# Binder substitutions at the interface with a phenylacetic acid degradation protein

Target, a phenylacetic acid degradation protein from Betaproteobacteria: MVLALPYSDRVTQQQGGFHGGAMGALADIAGGYAGLTVAPEGMEVTTAEYKINFLASFSSGELQATGQVVRTGKRLIVTTAEVRHVAPDGTVSDCALMQQTLVPVPRAYA

Starting minibinder, 93 residues: SSDDDDELLIILREEKDENGQRLTKVKITYYEEHKRALRLMGRRLLRFLASFISQGSSVEVEIVDGDDNIIKSFKGNSPEDIEKLKEFFESLQ

The predicted pose of the binder on its target:
Amino acid sequence: MVLALPYSDRVTQQQGGFHGGAMGALADIAGGYAGLTVAPEGMEVTTAEYKINFLASFSSGELQATGQVVRTGKRLIVTTAEVRHVAPDGTVSDCALMQQTLVPVPRAYA
Amino acid sequence: SSDDDDELLIILREEKDENGQRLTKVKITYYEEHKRALRLMGRRLLRFLASFISQGSSVEVEIVDGDDNIIKSFKGNSPEDIEKLKEFFESLQ
Repeated sequence: MVLALPYSDRVTQQQGGFHGGAMGALADIAGGYAGLTVAPEGMEVTTAEYKINFLASFSSGELQATGQVVRTGKRLIVTTAEVRHVAPDGTVSDCALMQQTLVPVPRAYA
Repeated sequence: SSDDDDELLIILREEKDENGQRLTKVKITYYEEHKRALRLMGRRLLRFLASFISQGSSVEVEIVDGDDNIIKSFKGNSPEDIEKLKEFFESLQ
């Protein structure tokens, strides 16, 4: 996979598409959080690679982001993150799906 | 984690206030046993929130536990306001 974006500067929303940028950021945060819950003590994580699918967009309503650990290894942590839209009537639609490969790294002052 | 109680849940809602000004509401559910993860994600969360302020939105944040009890409530519309929330994330040990 070609690494297209660093996690911190991944998406520029020059078309004013608020939800597109927000969906990517939410997925990254949720997945990174999930990886940190299983990272070894004294470690942080950095993203080695990711894939995101934008499945739908919505101009209103509520977005919900969750992350899950798919695999915990000594060298790699694999996570997924989902962003879903919840309409006022409770209807849930998939908005984005991200898979991340995270690498545990030492903190400077562990 | 296989338990829903162990997941970070972020809920984002965009609204407009009475004056037509954009208001971004964010609710974050986290669990005490994973407060280290929330602390370490704090910088990304702050930058995410600051992006709405830079686009002219006010931001309201509620950080809740698994029983939906409010742990921290924050409202802001300027970079100075976001700095106050930074102290909360840094206080998580």

The site comprised a largely hydrophobic target helix, spanning A22 to V38, and a neighboring strand, E62 to Q68. Binder strand 1 paired with that strand through backbone hydrogen bonds, while binder helix 1 lay against the target helix. All structures and outcomes were computed, and none was checked by experiment. Each mutant was compared with its parent sequence, the best design up to that point.

## Helix 1 and nearby positions

L9Y+H34T+L38V was far inferior to the starting design by the score. Binder H34 had rested against target T37, whereas L9 and L38 had only grazed the target. The mutant could not be placed reliably on the site, and the loss could not be assigned to any one change.

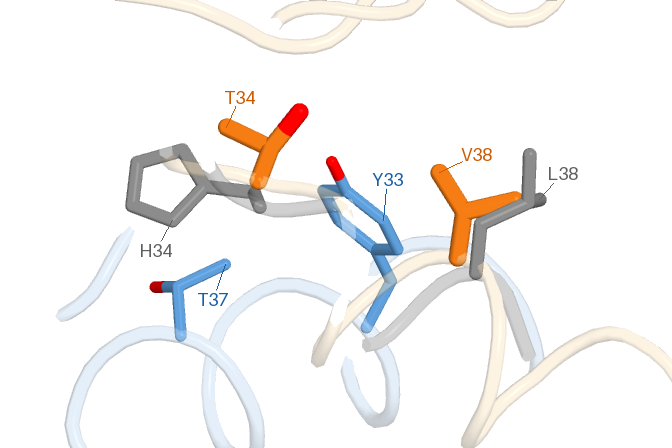
H34T and L38V overlaid on the parent pose near target Y33 and T37, with old side chains gray, new ones orange and target residues blue. Each close-up shows one of several predicted models, with close polar atoms joined by dashes; the text goes by what most predictions agree on, which may be fewer bonds.

M41R+F52V was expected to reduce affinity sharply. Binder M41 had nestled among target I29, G32, Y33 and L36, while F52 had no consistent partner. No credible binding geometry emerged for the mutant. A charged arginine probably suited that nonpolar patch poorly, although F52V may also have contributed.

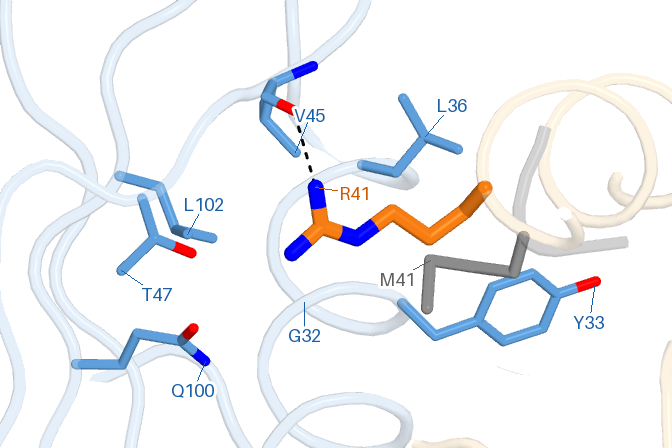
M41R beside target G32, Y33 and L36.

F52D alone was predicted to be strongly deleterious, again leaving the binding mode unresolved. Since binder F52 had lacked a stable contact, lost interactions did not explain this. Aspartate, which is charged and a poor helix former, may have destabilized helix 1.

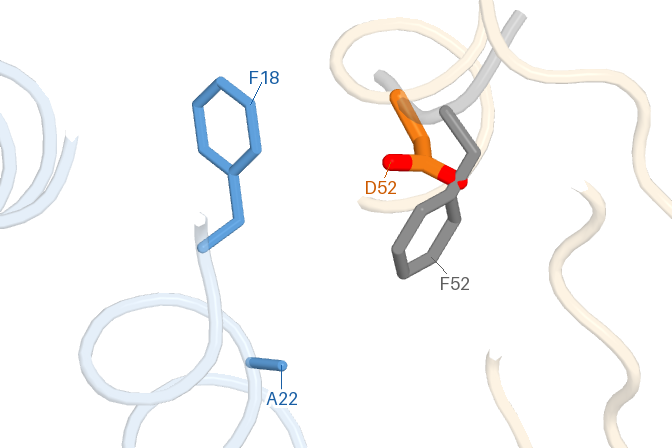
F52D with target F18 and A22.

## The N-terminal loop and strand 1

D6N was predicted to be beneficial and was carried forward. The aspartate in this binder loop had made no lasting contact, whereas asparagine lay against target T37 and hydrogen-bonded to it. A neutral amide can donate a hydrogen bond and is easier to remove from water than a carboxylate, which may account for the gain.

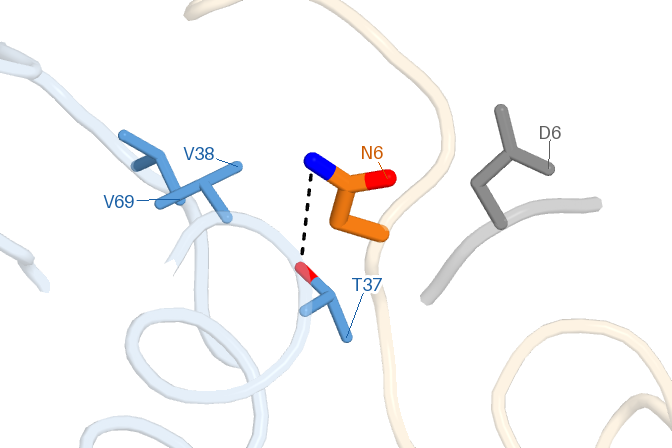
D6N with target T37, V38 and V69.

Against the new parent sequence, L8G+L12A+Y31R was markedly inferior by the score. Glycine gave up the packing of binder L8 against target Y33. A12 kept its backbone hydrogen bond to target L63, but packed against F18 and L26 instead of L26 and L63. Position 31 stayed peripheral, and the bond from binder N6 to target T37 disappeared. Removing two leucines plausibly left hydrophobic surface poorly covered.

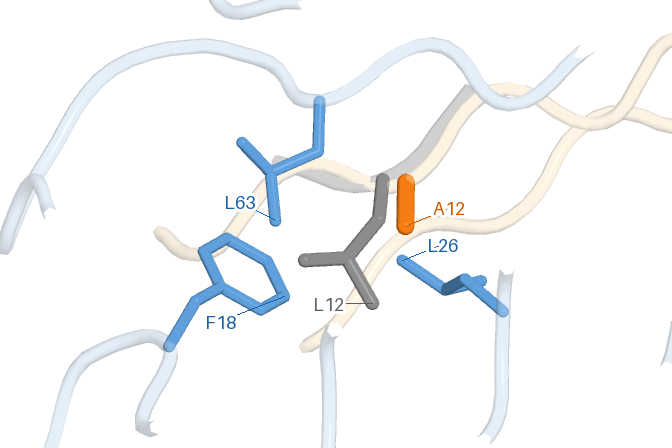
L12A among target F18, L26 and L63.

A large reduction in affinity was expected for E7I+R13K+M41F. Binder residue 7 lost its hydrogen bond to target Q68 and turned toward Y33, A34 and T37. K13 still touched target E62, but without the arginine's salt bridge. F41 retained target I29 and Y33 while losing G32 and L36, suggesting that a rigid ring fitted less well than flexible methionine. Any of these could have mattered.

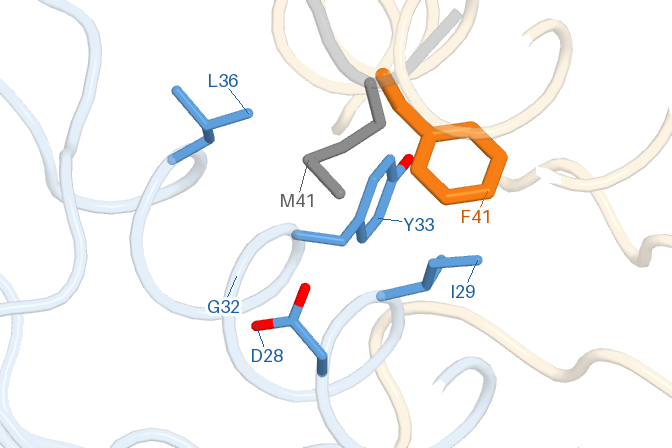
M41F against target I29, G32, Y33 and L36.

E7T+L38P was predicted to be highly deleterious. Binder T7 stayed against target T66 but made no hydrogen bond to Q68. Although L38 had scarcely reached the target, its neighbors A37 and M41 lost contact with target L36 in the mutant, and binder R36 lost its bond to the target M43 backbone. Proline, which lacks a backbone NH, probably distorted helix 1.

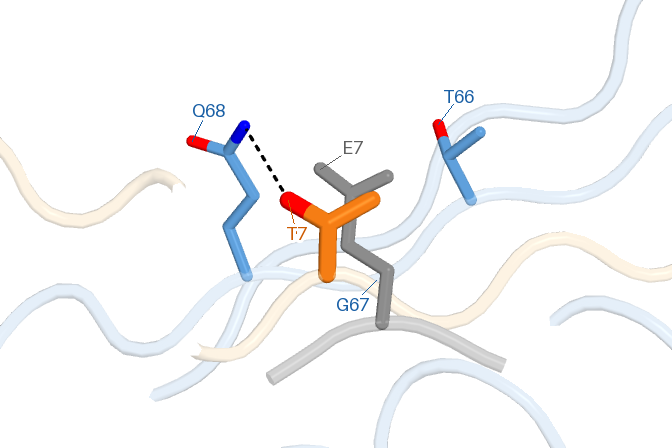
E7T alongside target T66, G67 and Q68.

I11S+E14Q was superior by the score and became the parent sequence. Binder I11 had lain across target E62 and Q64, and serine now hydrogen-bonded to that glutamate, perhaps a better match for this polar side of the strand. Q14 kept the contact with target F18. Elsewhere, binder L40 reached target R107, while the N6 hydrogen bond and an intermittent contact between binder F52 and target F18 lapsed. Neither change was tested alone.

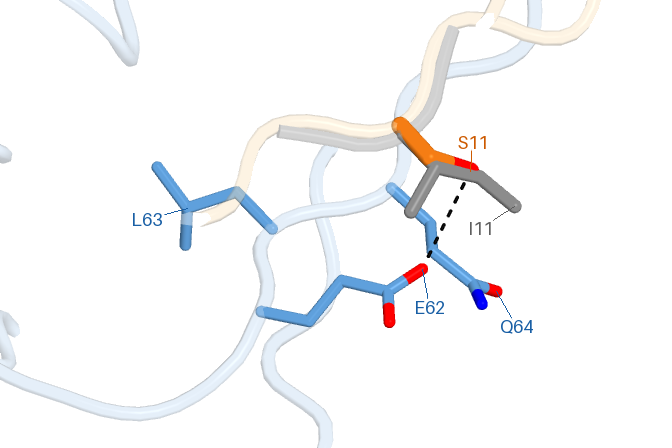
I11S facing target E62, L63 and Q64.

L8M+F52Y was expected to reduce affinity substantially. Binder M8 met target Y33 as leucine had, and Y52 merely brushed target A22. Binder L40 lost target E44, but R13 and H34 gained packing, so the contacts offered no clear explanation.

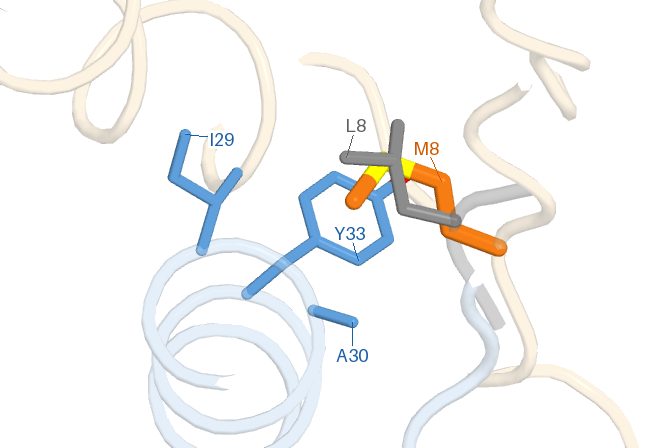
L8M near target I29, A30 and Y33.

## The margins of the helical patch

E7Q+F48L+F52Y was far inferior by the score. Binder F48 had spanned target A25, L26 and I29, whereas the smaller leucine reached only A25. Q7 lost the hydrogen bond to target Q68, and Y52 again only skimmed A22. Reduced coverage of the target helix was a likely contributor, though the other changes could not be excluded.

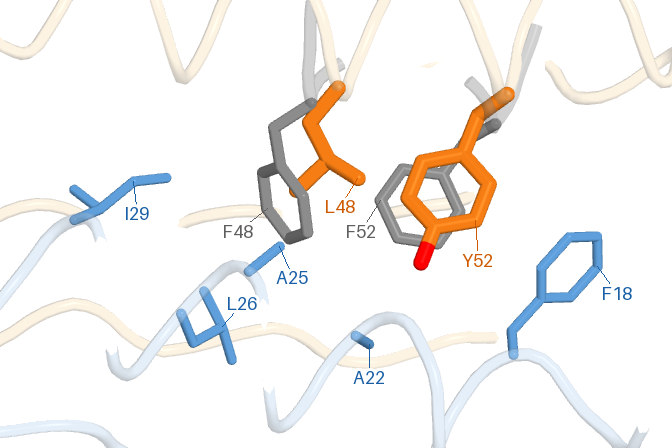
F48L and F52Y with target F18, A22, A25, L26 and I29.

R22I+Y31E was predicted to be deleterious, though less severely. Binder position 22, in strand 2, had no regular partner before or after, and position 31 remained at the fringe of target Y33. The cause was not evident from the contacts.

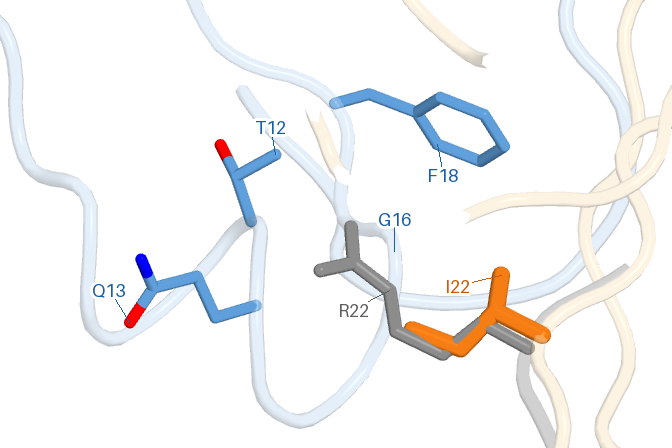
R22I with target T12, Q13, G16 and F18.

## The paired strands

For N6D+S11V+R13N, a steep drop in affinity was expected. Binder D6 left target T37, and V11 packed against target E62 and Q64 without serine's hydrogen bond. N13 traded the salt bridge with target E62 for a bond to the G61 backbone. That glutamate thus lost both polar partners, which probably added to the cost of reversing D6N.

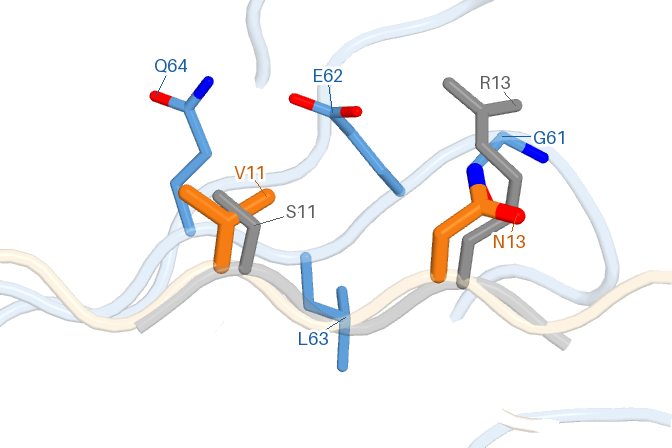
S11V and R13N opposite target G61 to Q64.

I10M+R13N was predicted to be strongly deleterious. Binder M10 preserved the packing against target L26 and I29 and the backbone bond to A65. N13 touched target E62 but, being neutral, could not form a salt bridge. That loss may have been responsible, as may replacing a strand-favoring, β-branched isoleucine.

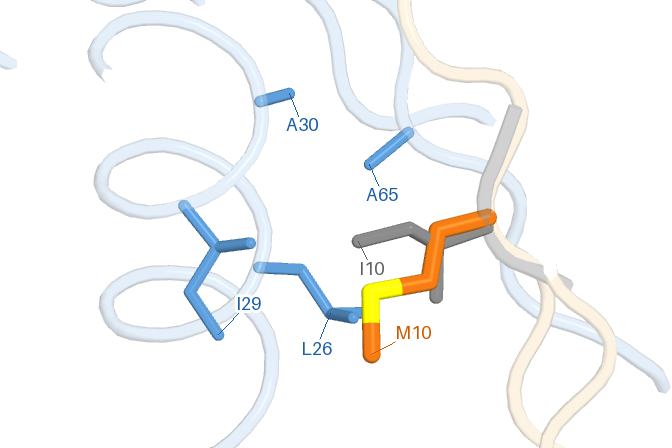
I10M among target L26, I29, A30 and A65.

By the score, I10W+L12R+L40Y was greatly inferior, and no dependable complex was obtained. Binder I10 and L12 had supplied the strand pairing and covered target L26, while L40 had contacted target L36, E44 and R107. Added bulk and charge on the strand's hydrophobic face probably disrupted the fit, with the role of L40Y unresolved.

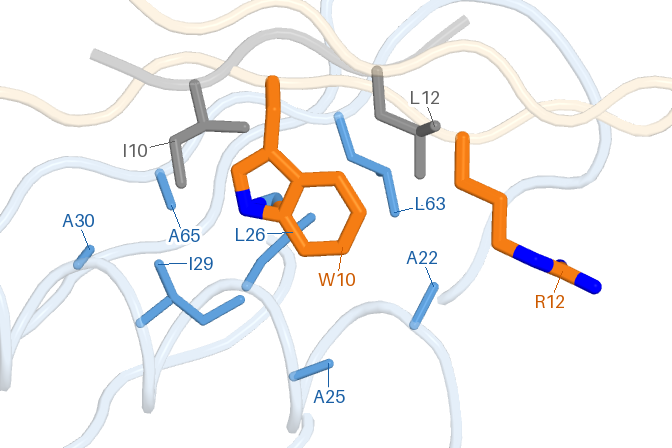
I10W and L12R near target L26, I29, L63 and A65.

## The surface around target I29 and Y33

D3L+Y30F+L45I was expected to enhance affinity and was adopted as the parent sequence. Binder F30 settled against target Y33, which the tyrosine had only grazed. I45 kept leucine's contact with target I29, and L3 lightly touched T66. Binder I10 and S11 also gained packing against target A65 and Q64, respectively. Closer nonpolar packing may explain the gain, but no single change could be credited.

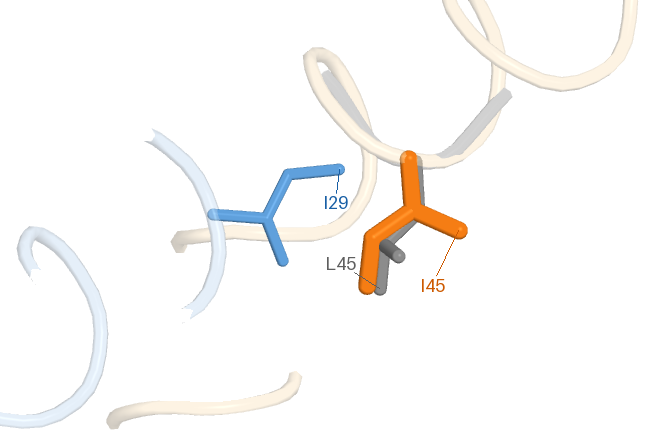
L45I next to target I29.

L8M+E62V was predicted to be roughly neutral, and the parent sequence was retained. Binder M8 maintained contact with target Y33, while the binder's own position 62, in strand 3, had no consistent partner as either residue. This apparent tolerance of methionine pointed to F52Y as the likelier liability in L8M+F52Y, although the backgrounds differed.

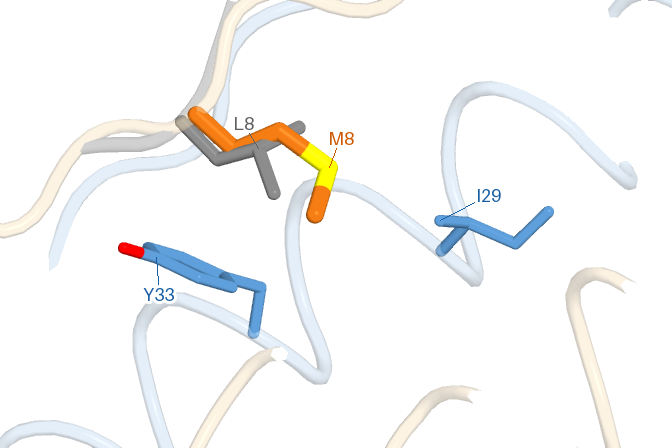
L8M with target I29 and Y33.

## The interface as a whole

The best design carried D3L+D6N+I11S+E14Q+Y30F+L45I. It was far superior to the starting design by the score, and its interface was predicted with confidence.

Final sequence: SSLDDNELLISLRQEKDENGQRLTKVKITFYEEHKRALRLMGRRILRFLASFISQGSSVEVEIVDGDDNIIKSFKGNSPEDIEKLKEFFESLQ

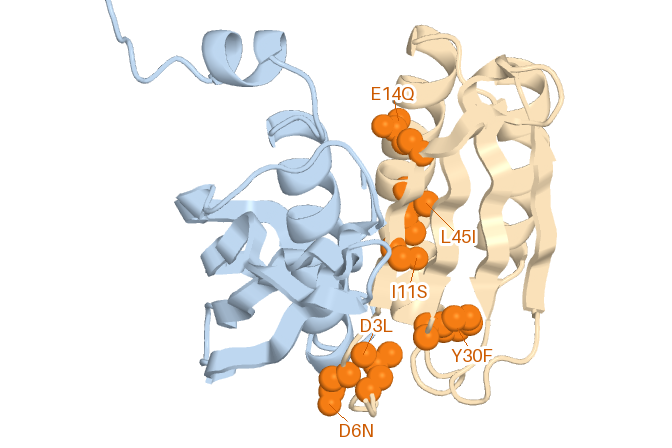
The final complex, with the target pale blue, the binder pale orange and side chains that differ from the start as orange spheres.

The predictions favored a binder that paired with the target strand and covered the adjacent helix with nonpolar side chains. Aliphatic binder I10 and L12 made backbone bonds to target A65 and L63 while covering L26. On binder helix 1, small A37, aliphatic L40 and I45, flexible M41 and aromatic F48 covered the target from A22 to L36. Binder L8 and F30 both rested against target Y33.

Around this core, the favored residues were polar. Binder S11 and R13 engaged target E62 through a hydrogen bond and a salt bridge, and neutral N6 again bonded to target T37 in the final model. Binder R44 paired with target D28, and R36 bonded to the target backbone at L36, P40 and M43, although neither arginine was varied.

The predictions disfavored aspartate at binder position 52. They also disfavored, on evidence from combined changes only, charge or extra bulk at positions 10, 12 and 41, smaller side chains at 8, 12 and 48, replacement of E7 or R13, and proline within helix 1.